Student: The target is dUTPase, with this sequence: MDWKQLYNMQKELDRYIEEKNNLENKNVFQEKHLALLVELGELANETRCFKFWSQKPRNEKHIILEEYVDGIHFILSLGIENDFYYMSEEKTAPKYTETEQFIKVFQACTQFHSFPTEANYQVMFESYLQLGKLLGFNEKDIQSAYLQKNEVNFKRQDTGY

The starting minibinder has this one: RELTPEERFQAALRRSFARYARENGITYDELMARARAADDDPELGRRMSRVFVLVFMRAVQEFFREEAAASQ

A model of the two together, with the target as the first chain:
Amino acid sequence: MDWKQLYNMQKELDRYIEEKNNLENKNVFQEKHLALLVELGELANETRCFKFWSQKPRNEKHIILEEYVDGIHFILSLGIENDFYYMSEEKTAPKYTETEQFIKVFQACTQFHSFPTEANYQVMFESYLQLGKLLGFNEKDIQSAYLQKNEVNFKRQDTGY
Amino acid sequence: RELTPEERFQAALRRSFARYARENGITYDELMARARAADDDPELGRRMSRVFVLVFMRAVQEFFREEAAASQ
């Protein structure tokens, strides 16, 4: 999967949102970081991985994928804002449980926020992709969901929803 | 035996639930009863979903604070 295409689409979406909301030249790094953490909590909620009190199975896979893609939007946007672009690496087999991988993602997000370097951006993106793999999402699944979600986001900005 | 990171996180999560209960003037047992009931009650489920996100995020923050302190 070529991430360059998704970065180009995210750039277009970001410009659209910034123009429609009068946010040009605004520093929204803190807001995007917080939004990403909220999306991670919502994703964890949908997977139910931390709900030790419940026997209920996780939500439908398409609902989980929709929440996962929200995180992709913010991670791409954070990269664009800092001029960092993820370079695909050869994937190794995941060695963590879903809960452990969520914790790793939160750690990587916090590290990037504190020290916004290209190396920390790469680690954050990679850790999030490992989470996606554990949840059963391949690159094609992510791309299709991103394109569909991106179309909805454009419509919401055009109509004010 | 030294706890795994997941075991330490689960402890932080339980403390986060206990904190939420105190802040809202209910017992831990009452809060957990609501958490279990949320599986079968859509309206309660929607309200509790927000609680779960808050409690989860607080637990993560507490976990990182404790991990940082332990490494000093």

Tutor: All the structures and binding outcomes we discuss are computed, not measured.

Student: Might the A35S/F56P variant be expected to bind the target more poorly?

Tutor: Yes, poorer binding is expected, so the starting design remains our template. Binder A35, in helix 2, rests against target W53 and makes a backbone hydrogen bond to it. Binder F56, in helix 3, covers target G41, A44, F50 and F106. The variant cannot be placed reliably on the target. Proline removes the aromatic ring and probably distorts the helix, though either swap could contribute.

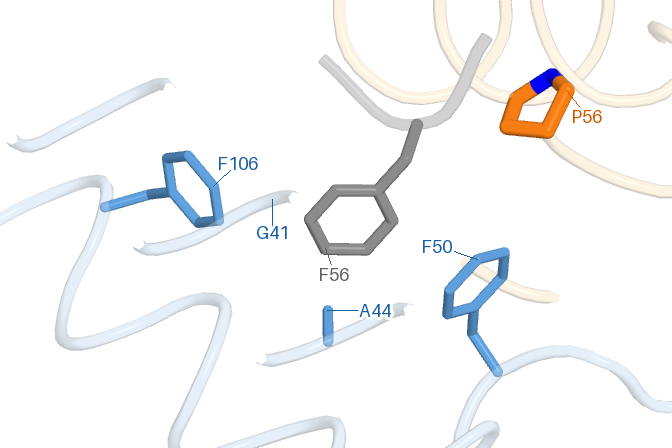
Binder swap F56P, with the old side chain in gray, the new one in orange, and target G41, A44, F50 and F106 in blue. Here and below, any dashes link polar atoms that lie close in one sampled model; the text follows the consensus of the predictions, so the two can differ.

Student: How does A35I/D39Q alter the way the binder recognises the target?

Tutor: Predicted recognition worsens, and we keep the template. Binder D39, in helix 2, forms a salt bridge with target R48, hydrogen-bonds to S54 and touches K56. Glutamine lacks its charge, while isoleucine at binder position 35 might crowd target W53. No dependable bound structure emerges to tell these explanations apart.

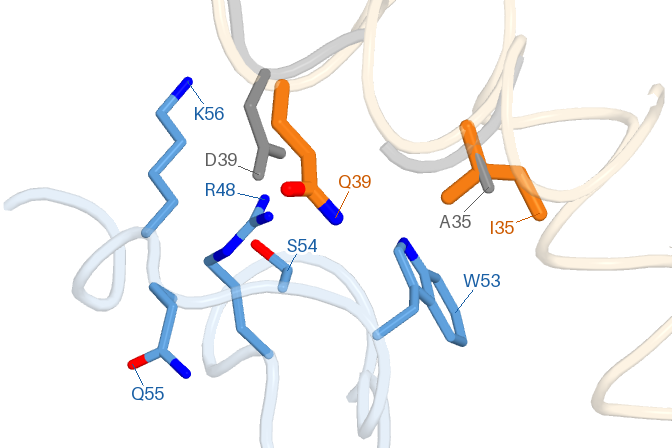
A35I/D39Q laid onto the template's pose, with target R48, W53, S54, Q55 and K56.

Student: Is the V60Y variant predicted to be a stronger binder?

Tutor: No, it's modelled as weaker, and the swap is dropped. Binder V60, in helix 3, lies against target F106. With tyrosine there, the binder's placement becomes uncertain, perhaps because the ring needs more room than this spot offers.

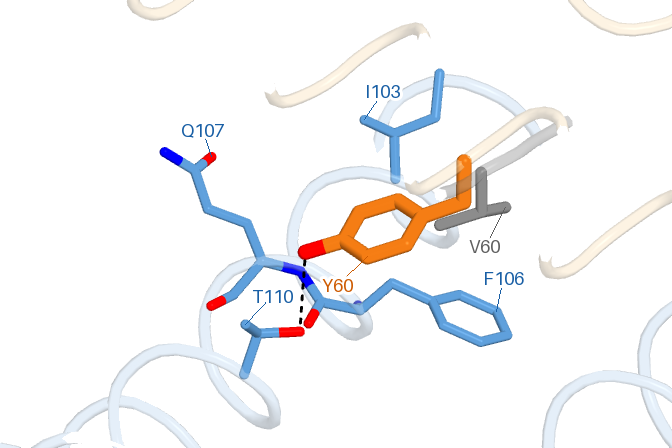
V60Y beside target I103, F106, Q107 and T110.

Student: Is binding to the target diminished in the F56R variant?

Tutor: Yes, predicted binding is diminished, so binder F56 stays. Its ring lies over the small target residues G41 and A44 and meets the rings of F50 and F106. Arginine brings a charge to this nonpolar patch, a likely reason that no convincing complex appears.

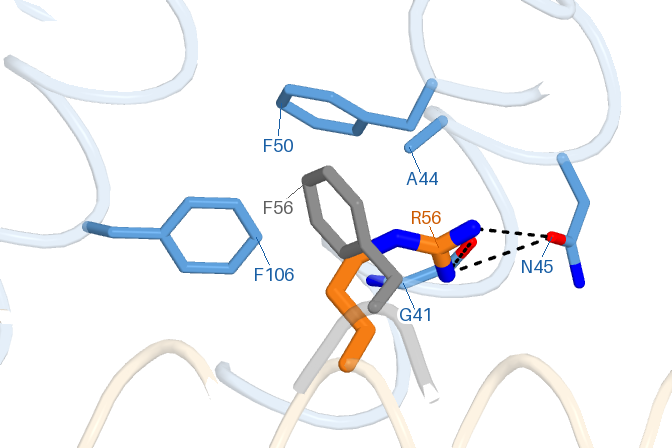
F56R with target G41, A44, N45, F50 and F106.

Student: Might the L13V/V60N design be expected to bind more poorly?

Tutor: No; it is expected to bind far better, and it becomes the template. Binder V13, in helix 1, touches target F50 and F52 as leucine did, and binder N60 still meets target F106. The differences lie nearby. Binder Q10 gains target F52, binder F56 trades target F106 for L40 and F102, and binder E6 loses its packing against target E100. This suggests the binder settles a little differently, but neither swap can take the credit alone.

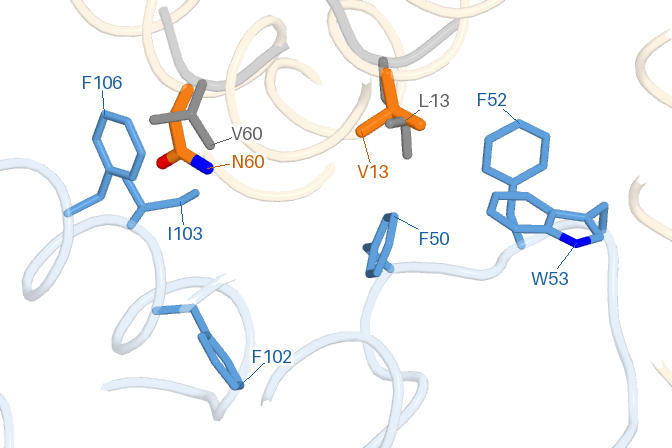
L13V/V60N with target F50, F52, W53, F102, I103 and F106.

Student: How does F64L alter recognition of the target?

Tutor: Predicted recognition improves, and L64 joins the template. In the previous template, binder F64, late in helix 3, touches only target Q107. Leucine keeps that contact and also reaches target F106. Its smaller, branched side chain may fit against that ring more easily.

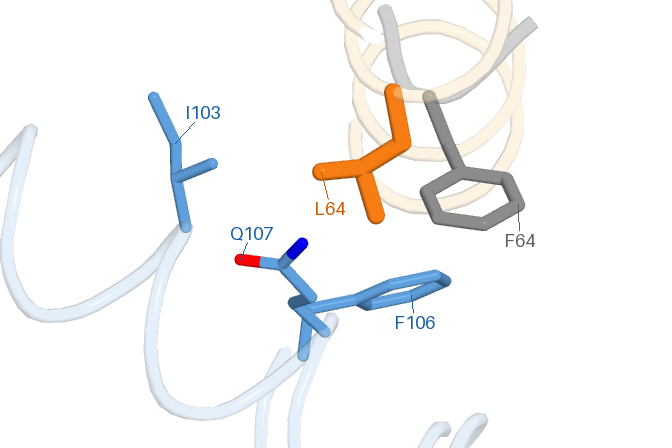
F64L beside target I103, F106 and Q107.

Student: Is the V53K design a stronger binder in the predictions?

Tutor: No, it's predicted to be weaker, so valine stays. Binder V53, in helix 3, sits against target V38, G41 and E42. Lysine gains a salt bridge with E42 but loses V38. Apparently the new charge pair does not make up for valine's compact nonpolar fit.

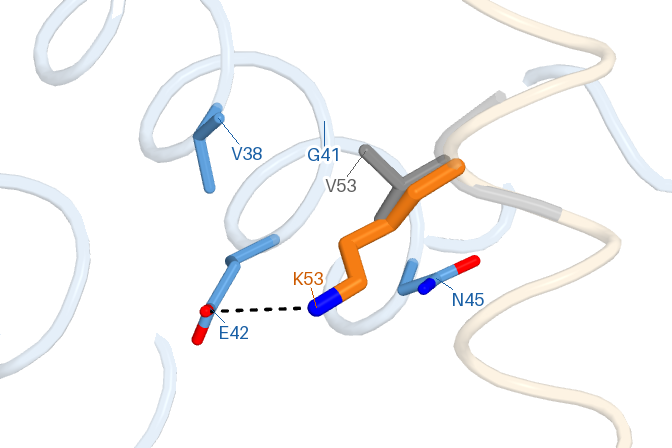
V53K with target V38, G41, E42 and N45.

Student: Is binding diminished with Q10E/M57L?

Tutor: No; computed binding is enhanced, and both swaps enter the template. Binder E10, in helix 1, touches target F52 as glutamine did. Binder L57, in helix 3, keeps methionine's contacts with target L37 and F106 but gives up V38. Elsewhere, binder A35 recovers its backbone hydrogen bond to target W53, and binder F52 picks up target F50. The less flexible leucine may help seat the helix, though its effect cannot be separated from the glutamate's.

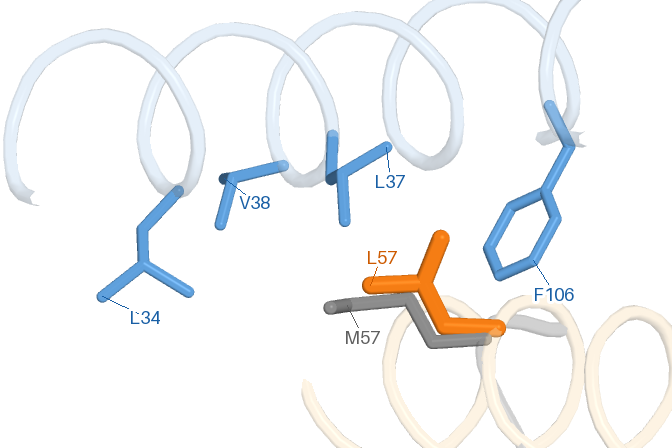
M57L beside target L34, L37, V38 and F106.

Student: Might P5G/F56M be expected to bind more poorly?

Tutor: Yes, far poorer binding is expected, and neither swap is kept. In the template, binder P5, early in helix 1, touches target E100, while binder F56 spans target L40, G41, A44, F50 and F102. The variant has no well-defined position on the target. Methionine may fill that patch less well than a flat ring, and glycine may loosen the first helix.

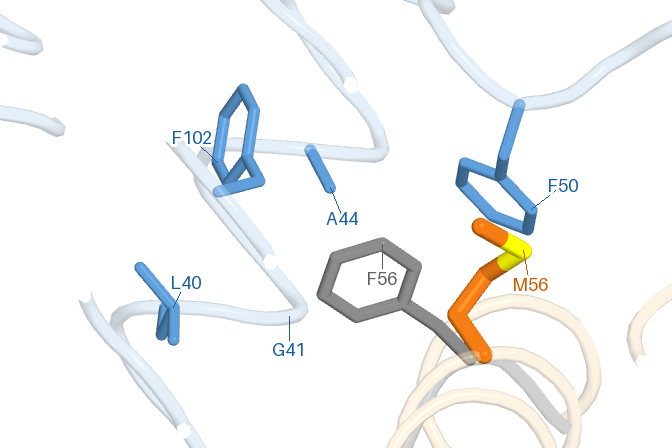
F56M laid onto the template's pose, with target L40, G41, A44, F50 and F102.

Student: What does R14L do to recognition?

Tutor: Modelled recognition worsens, so the template keeps R14. Both side chains touch target F52 from helix 1. With leucine, however, binder E6 loses its hydrogen bond and packing with target T97, and binder V13 loses target F50. The cost may come from a shift of that helix.

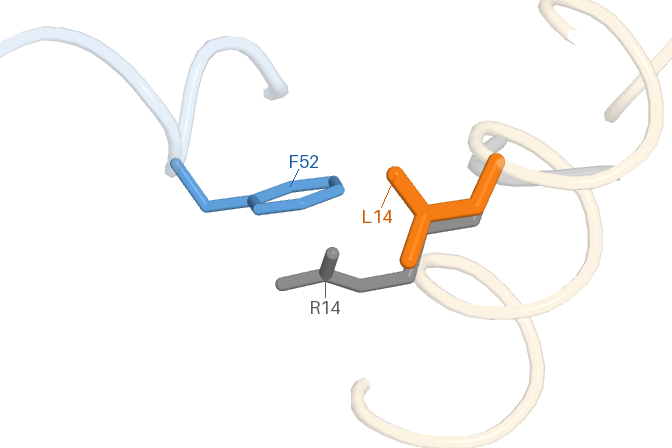
R14L next to target F52.

Student: Is the E6D/S49K design expected to be a stronger binder?

Tutor: No, it is predicted to bind about as well, and the template stands. Binder D6, in helix 1, preserves glutamate's hydrogen bond to target T97 and adds contact with T99, but sits near the negative charge of target E100. In helix 3, binder K49 keeps the backbone hydrogen bond to target N45, loses serine's other hydrogen bond to it, and forms a salt bridge with target E46. Gains and losses may roughly cancel.

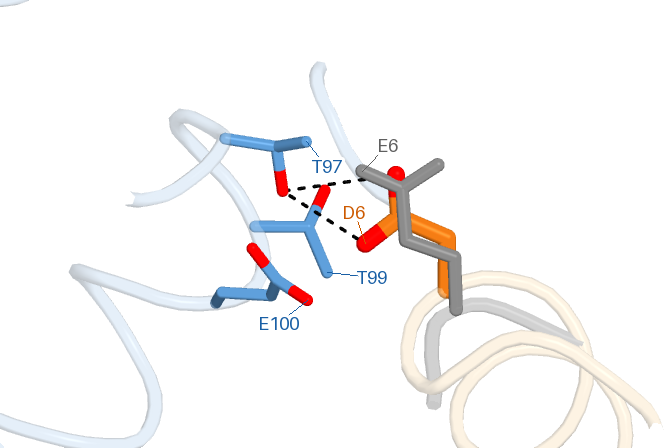
E6D with target T97, T99 and E100.

Student: Is binding diminished in the E6D/F17M design?

Tutor: No, predicted binding is undiminished, though with no gain the swaps are set aside. Binder D6 again holds target T97 while lying near E100. Binder M17, in helix 1, takes over phenylalanine's contact with target W53, although binder A35 loses its backbone hydrogen bond to that residue. An aromatic ring seems dispensable at position 17.

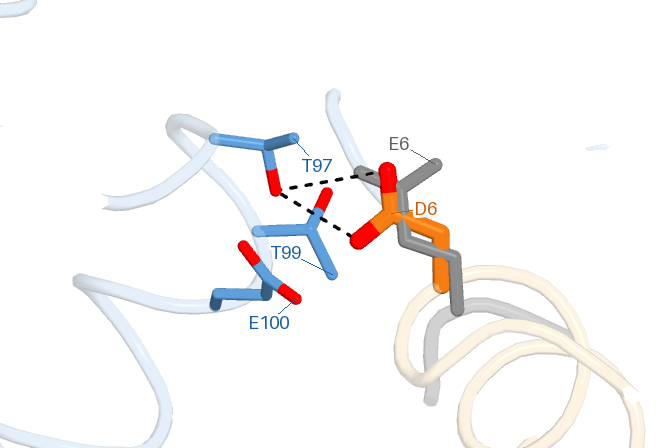
E6D beside target T97, T99 and E100.

Student: Might S49K alone be expected to bind more poorly?

Tutor: No; similar binding is expected, and the template retains serine. Binder K49 keeps the backbone hydrogen bond to target N45 and lies against it, exchanging serine's other hydrogen bond for a salt bridge with target E46. Exposed salt bridges often add little, because water already satisfies both charges, and that may apply here.

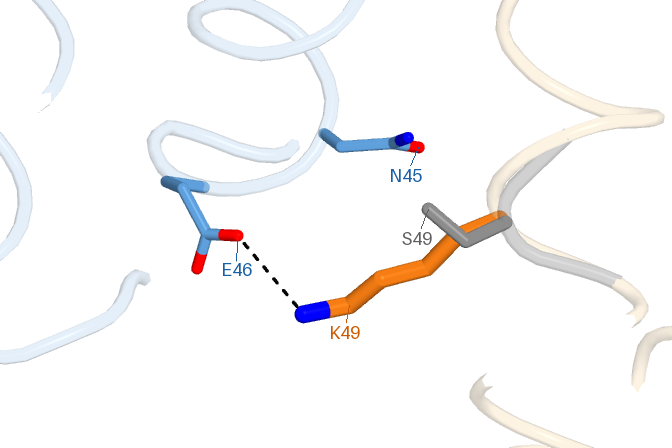
S49K with target N45 and E46.

Student: How does E6D/R34L alter recognition?

Tutor: Computed recognition is essentially unchanged, as is our template. Binder position 34, in helix 2, makes no lasting contact with the target as either arginine or leucine. Binder D6 once more keeps the hydrogen bond to target T97, which may be why the shorter acid is tolerated despite target E100 nearby.

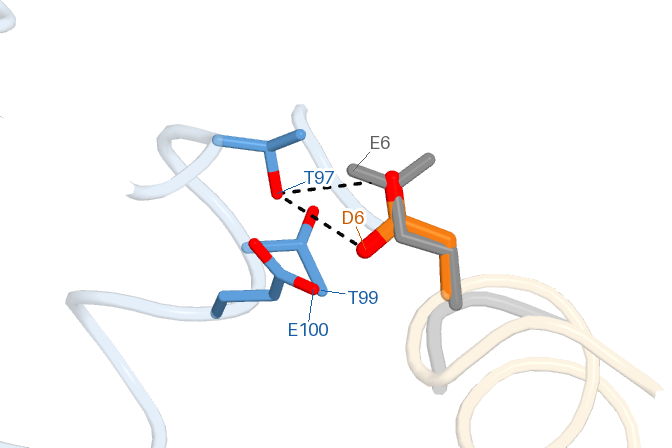
E6D shown with target T97, T99 and E100.

Student: Is V53T/N60V predicted to give a stronger binder?

Tutor: No, it's modelled as weaker, so the template keeps V53 and N60. Binder T53 touches target G41 but loses valine's contact with E42. The restored binder V60 meets target I103 as well as F106. Elsewhere, binder F52 gains target N45 and binder L57 gains target G41, while binder F56 loses target L40. Threonine's hydroxyl may be unwelcome, or asparagine may help seat the F56 ring; the paired swaps leave both possibilities open.

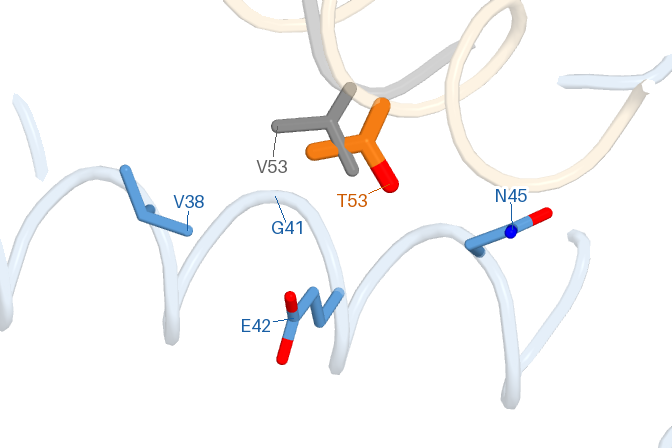
V53T with target V38, G41, E42 and N45.

Student: Is binding diminished when the binder carries F52D/F56W?

Tutor: No, it is predicted to hold about level, and the template is unchanged. Binder F52, in helix 3, touches target F50, K51 and W53; aspartate loses F50 but adds a salt bridge with K51. Binder W56 keeps all of phenylalanine's partners and adds target F106. Binder D39 gains packing against target S54 and hydrogen bonds to the backbone of Q55 and K56. Against that, binder M32 loses target F52, and binder A35 loses its hydrogen bond to target W53. The larger ring and new polar contacts may offset the losses.

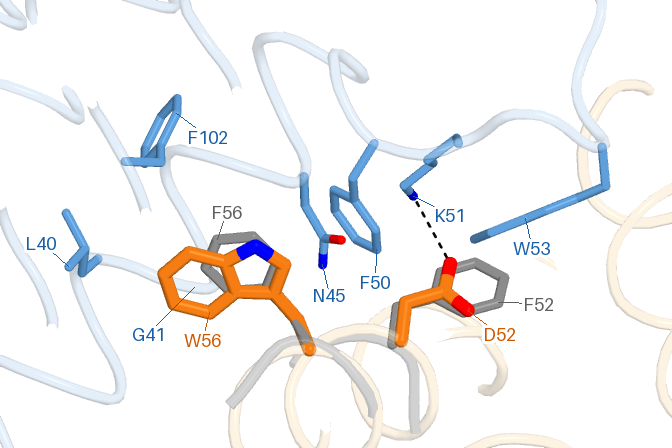
Binder F52D/F56W with target L40, G41, N45, F50, K51, W53 and F102.

Student: Might a binder with D39S/F52Y be expected to bind more poorly?

Tutor: Yes, much poorer binding is expected, and we discard both swaps. No trustworthy bound arrangement is found. Serine cannot replace the salt bridge from binder D39 to target R48, and tyrosine adds a hydroxyl where binder F52 meets target F50, K51 and W53. Either could be responsible.

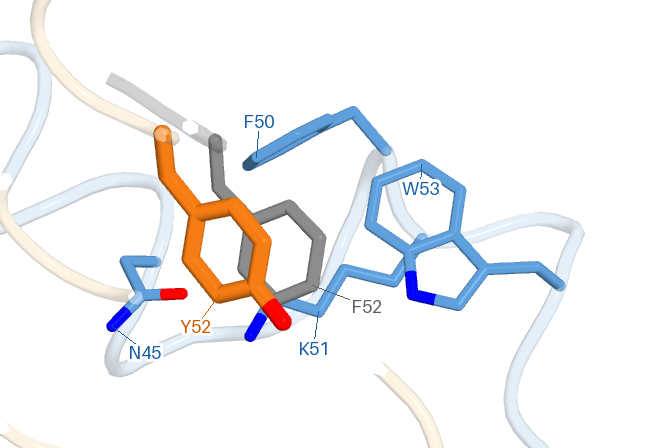
Binder F52Y beside target N45, F50, K51 and W53.

Student: How does D39T/F56W change recognition?

Tutor: Predicted recognition worsens sharply, so the template stays. The variant cannot be positioned with any certainty. Since tryptophan at binder position 56 is tolerated alongside F52D, suspicion falls on threonine, which removes the charge that pairs with target R48. Still, tryptophan might fit only when binder position 52 is smaller.

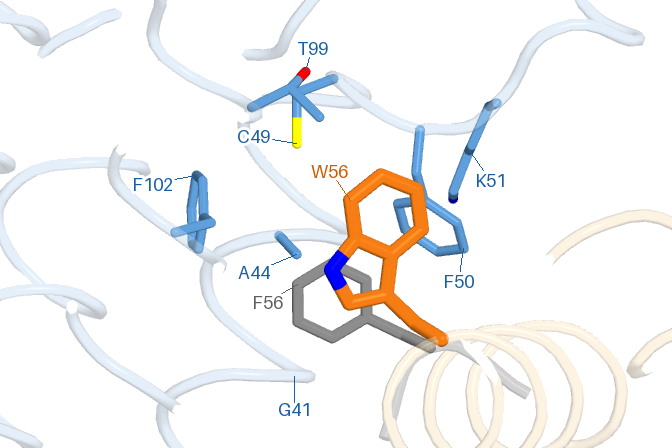
F56W laid onto the template's pose, with target residues including G41, A44, F50 and F102.

Student: Is the V53S/F56M design predicted to be stronger?

Tutor: No, it's computed to be far weaker and is not adopted. Again, where it would sit is unclear. Serine offers less nonpolar surface than binder V53 does to target G41 and E42, and methionine removes the binder's ring from the patch around target A44, F50 and F102. Both designs containing F56M fare very poorly, though neither isolates it.

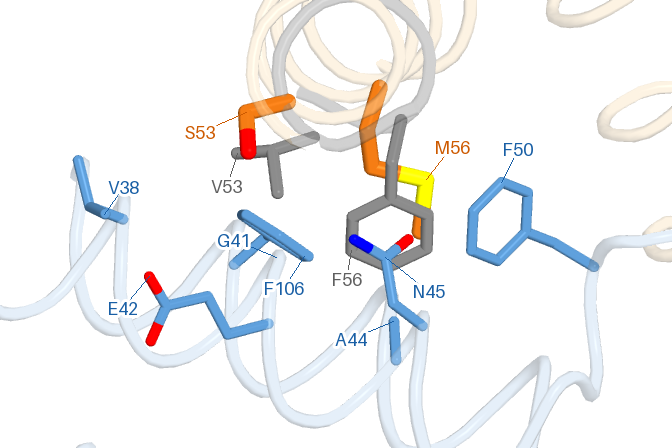
V53S/F56M with target V38, G41, E42, A44, N45, F50 and F106.

Student: Which design comes out best overall?

Tutor: The template carrying Q10E/L13V/M57L/V60N/F64L. It is predicted to bind far better than the start, with a confidently modelled interface. Its sequence is: RELTPEERFEAAVRRSFARYARENGITYDELMARARAADDDPELGRRMSRVFVLVFLRANQEFLREEAAASQ

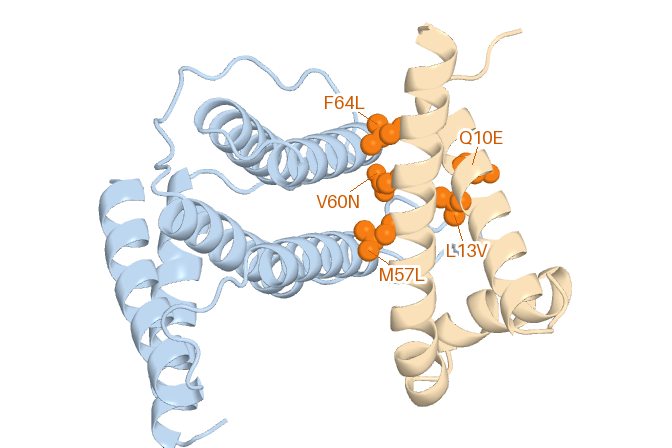
The whole final complex, with the target in pale blue, the binder in pale orange and the side chains that differ from the start as orange spheres.

Student: What does this target want from a binder?

Tutor: The predictions favor a largely nonpolar face on helix 3. At its centre is an aromatic ring at binder position 56, covering target L40, G41, A44, F50 and F102. Around it they favor valine at binder position 53 and leucine at 64, each supported by a single swap. Binder L57 and N60 also meet target F106, but their gains come paired with E10 and V13 respectively.

The target's loop from R48 to K56 provides the other main hold. Binder V13, R14, F17, M32, A35, R36 and F52 surround its aromatic side chains, and binder D39 pairs with target R48. That acid looks worth keeping: every design without it fares worse, although each has a second swap. There is more freedom at binder positions 6, 17, 34 and 49, and F52D is tolerated together with F56W.

The predictions disfavor arginine at binder position 56, and probably proline or methionine there too. They also argue against tyrosine at 60, leucine at 14 and lysine at 53, where even a new salt bridge comes with weaker predicted binding.